Target, translation initiation factor 2 subunit alpha from Pyrococcus abyssi: AREYPEEGEFVVATVKRIHNYGAFLELDEYPGKEAFMHISEVASTWVRNIRDYLKEGQKVVAKVIRVDPRKGHIDLSLRRVTQQQRKAKLQEFKRAQKAENLLKLAAEKLGKDFETAWREVWVPLEEEWGEVYAAFEDAAKDGIDVLKGHVPDEWLPVLKEIIDNYVEVPTVTIDAEFEITVPKPNGVEIIKEALIRARDRANKEKDVEVKFTYLGAPRYRIDITAPDYYKAEEVLESIAEEILRVIKEAGGEATLLRKEK

Starting nanobody: QVQLQESGGGLVQAGGSLRLSCAASGDMFFYFAMGWYRQAPGKEREFVATITSGGSTYYADSVKGRFTISRDNAKNTVYLQMNSLKPEDTAVYYCAADFSGEWLGSPDYYHYWGQGTQVTVSS

The site is mostly helical, mixing target lysines such as Lys94 and Lys98 with a hydrophobic patch of Leu102, Leu105 and Tyr166. The binder meets it mainly through its CDR1 and CDR3 loops. Numbering is sequential along each chain, not by an antibody scheme. All structures and outcomes here are computed and would need confirming by experiment.

## Mutant 1

Binder Gly26 in CDR1 grazes target Tyr166, while Phe99 in CDR3 rests against target Lys98. How does G26Y+F99M compare with the starting design?

Result: It probably matches the start, which is kept. Tyr26 hydrogen-bonds to target Glu108, and Met99 also reaches target Leu102 and Tyr166. However, the pose shifts and binder Asp27 loses its salt bridge to target Lys109, perhaps cancelling the gains.

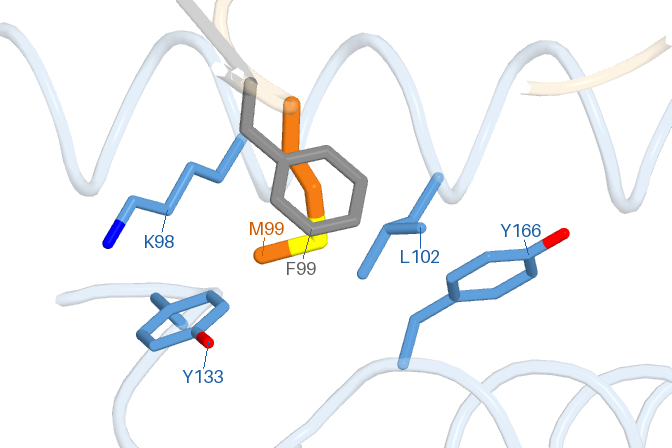
F99M, with the old side chain gray, the new one orange, and target Lys98, Leu102, Tyr133 and Tyr166 blue. Only one of the repeated predictions is pictured each time, with dashes for its possible hydrogen bonds; the description keeps to bonds found in a majority of the models.

## Mutant 2

Binder Tyr31 in CDR1 lies against target Asn101 and Lys104, and Tyr112 in CDR3 brushes target Tyr166. What does Y31S+Y112W do to complex formation?

Result: It is predicted to change little, so the start stays. In a shifted pose, Ser31 keeps only target Asn101, while Trp112 settles against target Tyr166. The larger ring may make up for the lost one.

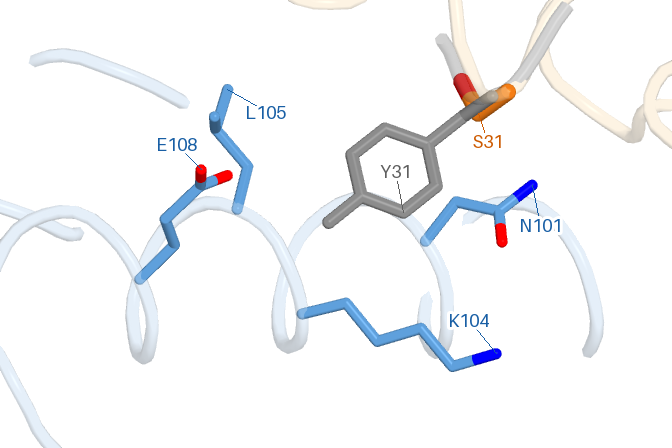
Y31S with target Asn101, Lys104, Leu105 and Glu108.

## Mutant 3

In CDR3, binder Phe99 touches target Lys98 and Tyr109 touches target Leu90. What is expected of F99L+Y109M?

Result: Predicted binding improves greatly, making this the best design so far. Leu99 adds contact with target Leu102, Met109 adds packing against target Lys94, and both keep their backbone hydrogen bonds. Aliphatic chains may fit this helical surface better than rings, though neither edit can be credited alone.

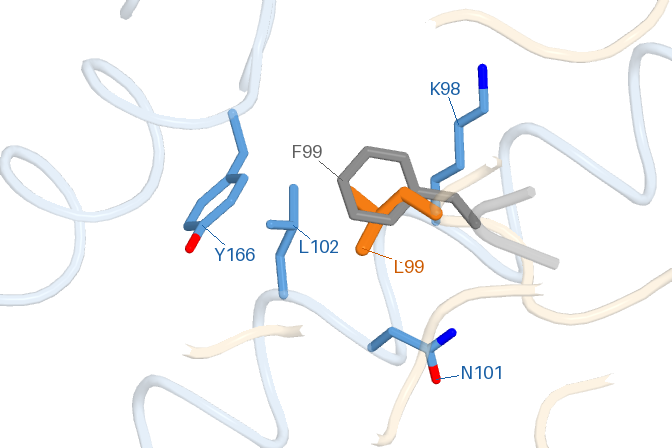
F99L with target Lys98, Asn101, Leu102 and Tyr166.

## Mutant 4

Binder Leu99 now sits against target Lys98 and Leu102, and Met109 against target Leu90 and Lys94. How does L99E+M109Y compare?

Result: It probably falls far below the best design so far and is dropped. No reliable pose emerges. A charge beside target Leu102 could be costly, but that effect cannot be separated from the returning tyrosine's.

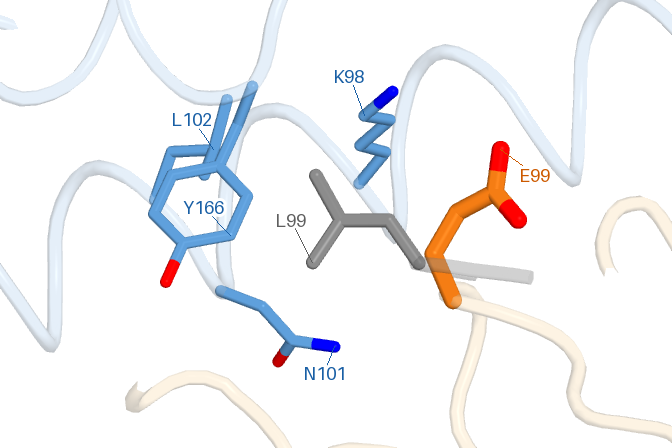
L99E with target Lys98, Asn101, Leu102 and Tyr166.

## Mutant 5

Binder Met28 in CDR1 nestles among target Asn101, Leu102, Leu105 and Tyr166, while Met109 meets target Leu90 and Lys94. How does M28Y+M109Y affect complex formation?

Result: It is predicted to be strongly disfavoured, and neither edit is kept. The binder cannot be placed with confidence. Tyrosine may be too bulky at position 28, although M109Y could also be responsible.

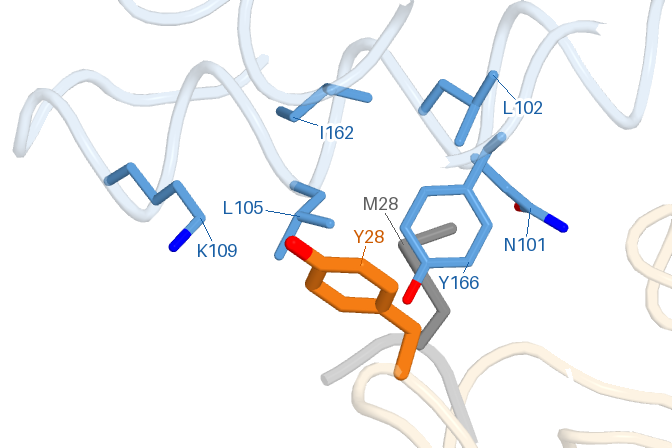
M28Y with target residues including Asn101, Leu102, Leu105 and Tyr166.

## Mutant 6

Binder Asp98 in CDR3 forms a salt bridge with target Lys94, which binder Met109 also touches. What is the expected outcome of D98N+M109Y?

Result: Predicted binding is severely impaired, the pose is uncertain, and the mutant is set aside. Removing the charge may hurt. Yet mutants 4 to 6 all carry M109Y, making it a common suspect, though it is not tested alone.

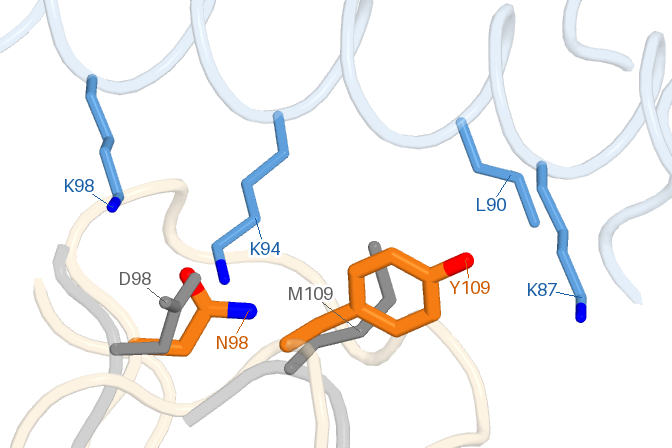
D98N+M109Y with target Lys87, Leu90, Lys94 and Lys98.

## Mutant 7

Binder Phe30 in CDR1 has no lasting contact with the target. How does F30D compare with the best design so far?

Result: It probably performs about equally and is not carried forward. Asp30 finds no steady partner either, which may be why the edit matters little.

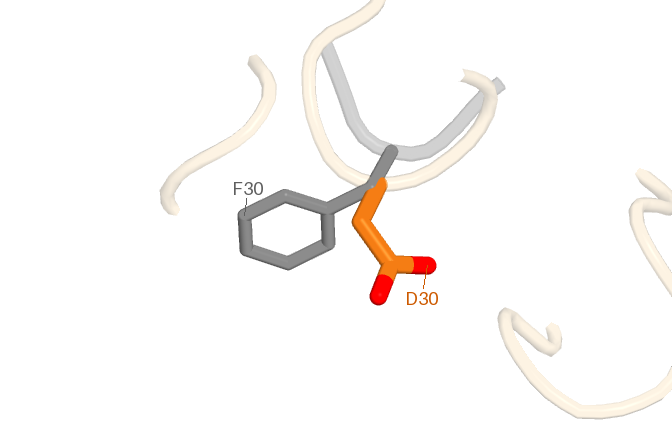
F30D, with no target residue near enough to draw.

## Mutant 8

Binder Phe30 remains without a steady target partner. What does F30K do to complex formation?

Result: It is predicted to be favoured, and F30K joins F99L+Y109M in the best design so far. Lys30 forms a salt bridge with target Glu108. Its length and positive charge plausibly allow a pairing that neither phenylalanine nor aspartate offers.

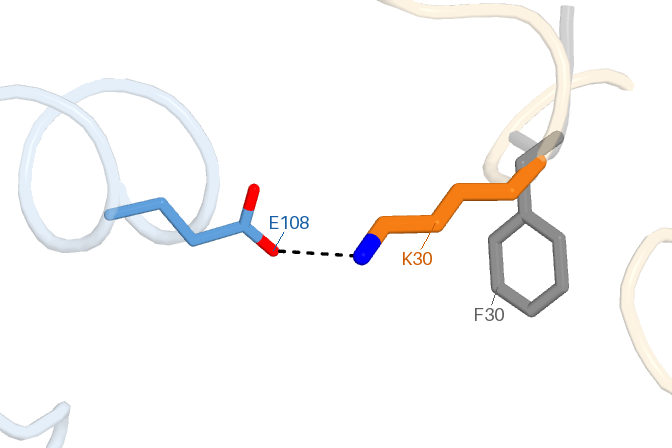
F30K with target Glu108.

## Mutant 9

Binder Leu99 contacts target Lys98 and Leu102, and its backbone hydrogen-bonds to target Asn101. What is expected of L99T?

Result: Binding is predicted to weaken slightly, so leucine stays. Thr99 retains target Lys98 and the hydrogen bond but loses target Leu102. The shorter, more polar side chain probably fills the space less well.

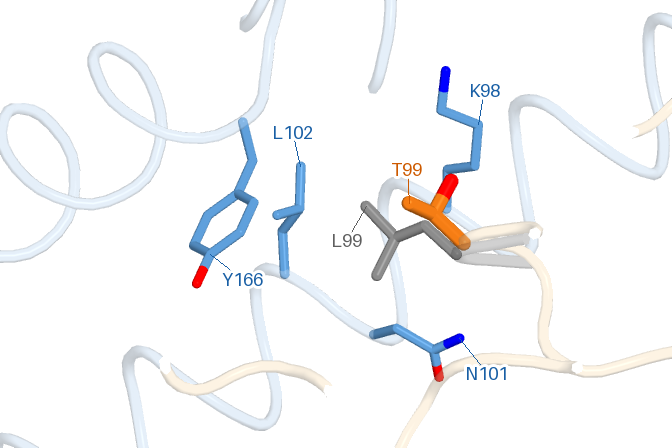
L99T with target Lys98, Asn101, Leu102 and Tyr166.

## Mutant 10

Binder His111 in CDR3 leans on target Glu168 and hydrogen-bonds to it. How does H111S fare?

Result: It probably matches the best design so far, which is unchanged. Ser111 hydrogen-bonds to target Lys98 instead, apparently an even trade.

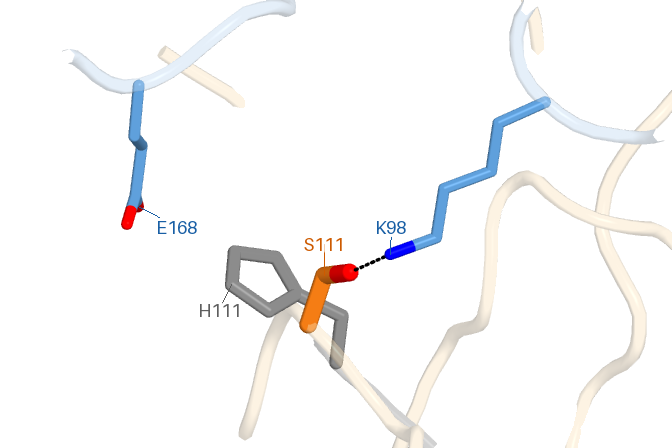
H111S with target Lys98 and Glu168.

## Mutant 11

Binder His111 still pairs with target Glu168. How does H111D affect complex formation?

Result: The prediction is more favourable, and H111D is carried forward. Asp111 forms salt bridges with target Lys94 and Lys98. A negative charge likely suits these neighbouring lysines better than histidine or serine does.

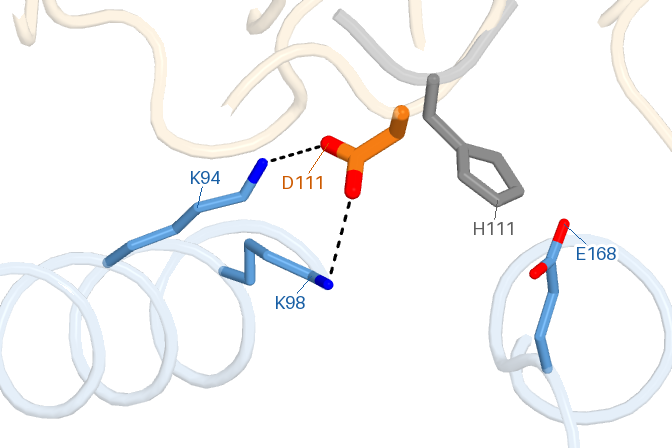
H111D with target Lys94, Lys98 and Glu168.

## Mutant 12

Binder Tyr31 rests on target Asn101 and Lys104. What is the expected outcome of Y31F?

Result: Predicted binding is comparable, and tyrosine stays. Phe31 keeps both contacts and adds target Leu105, while binder Leu99 slips off target Leu102. The hydroxyl seems dispensable.

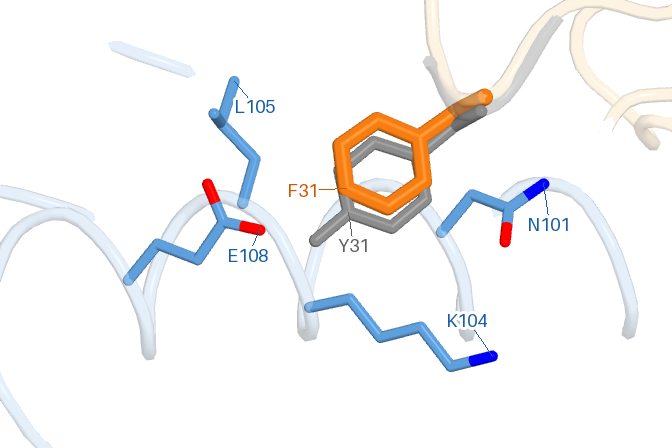
Y31F with target Asn101, Lys104, Leu105 and Glu108.

## Mutant 13

Binder Glu102 in CDR3 lies along target Lys59 and forms a salt bridge with it. How does E102W compare?

Result: It probably underperforms the best design so far and is dropped. Trp102 touches target Lys59, Phe93 and Gln97 but cannot form the salt bridge, and binder Asp98 loses its own with target Lys94. The added packing apparently fails to repay these losses.

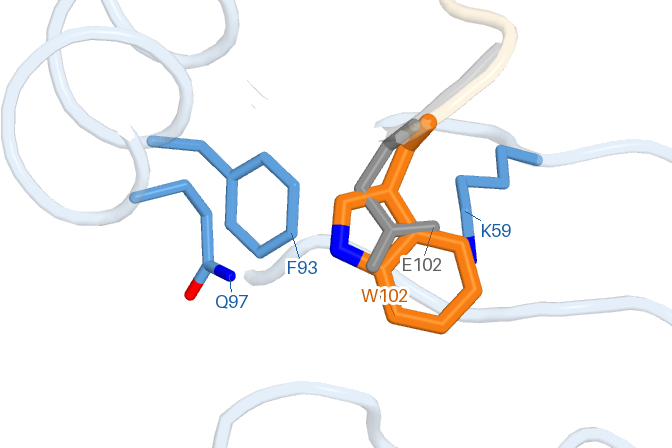
E102W with target Lys59, Phe93 and Gln97.

## Mutant 14

Binder Tyr110 in CDR3 only skims target Lys94. What does Y110Q do to complex formation?

Result: It is predicted to leave it essentially unaffected, and the edit is not kept. Gln110 touches target Lys94 just as lightly, suggesting that this side chain contributes little.

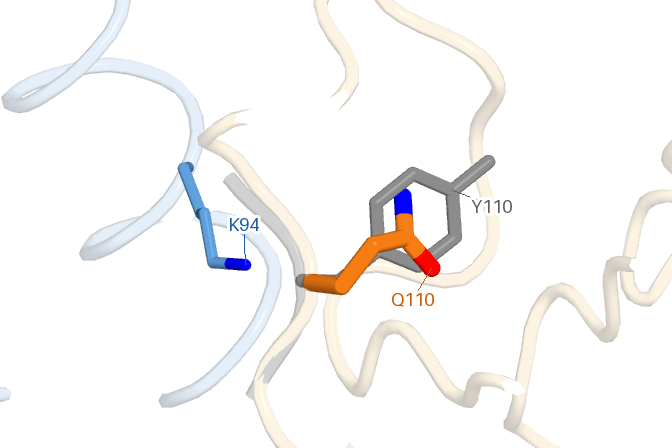
Y110Q with target Lys94.

## What does this target want from a binder?

The overall best is mutant 11, which carries F30K+F99L+Y109M+H111D and is predicted to bind far better than the start, with a confidently modelled interface.

Its sequence: QVQLQESGGGLVQAGGSLRLSCAASGDMFKYFAMGWYRQAPGKEREFVATITSGGSTYYADSVKGRFTISRDNAKNTVYLQMNSLKPEDTAVYYCAADLSGEWLGSPDMYDYWGQGTQVTVSS

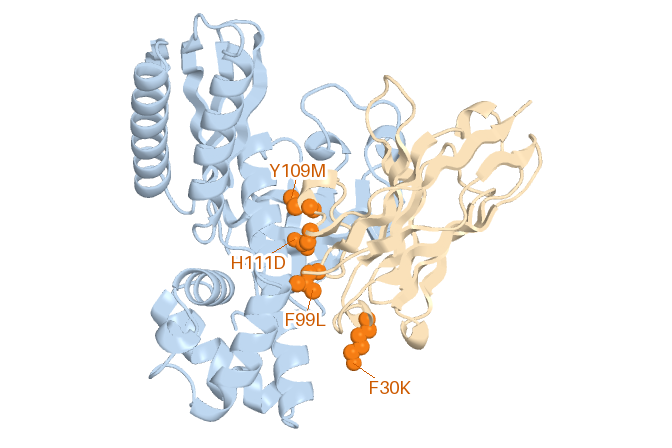
The final complex, with the target pale blue, the binder pale orange, and side chains that differ from the start as orange spheres.

The predictions favour aliphatic side chains against the helical surface. Binder Met28 and Leu99 share the patch around target Leu102, and Met109 lies over target Leu90, Gln91 and Lys94. The large gain belongs to Leu99 and Met109 as a pair.

They also favour complementary charges: binder Lys30 with target Glu108, binder Asp111 with target Lys94 and Lys98, and binder Glu102 with target Lys59, each supported by a single-edit mutant. Binder Asp27 and Asp98 add modelled salt bridges to target Lys109 and Lys94, respectively. Binder position 31 tolerates phenylalanine, and position 110 tolerates glutamine.

The predictions disfavour tryptophan at binder position 102 and, mildly, threonine at 99. They weigh most heavily against restoring Tyr109 together with Glu99, Tyr28 or Asn98 in the binder.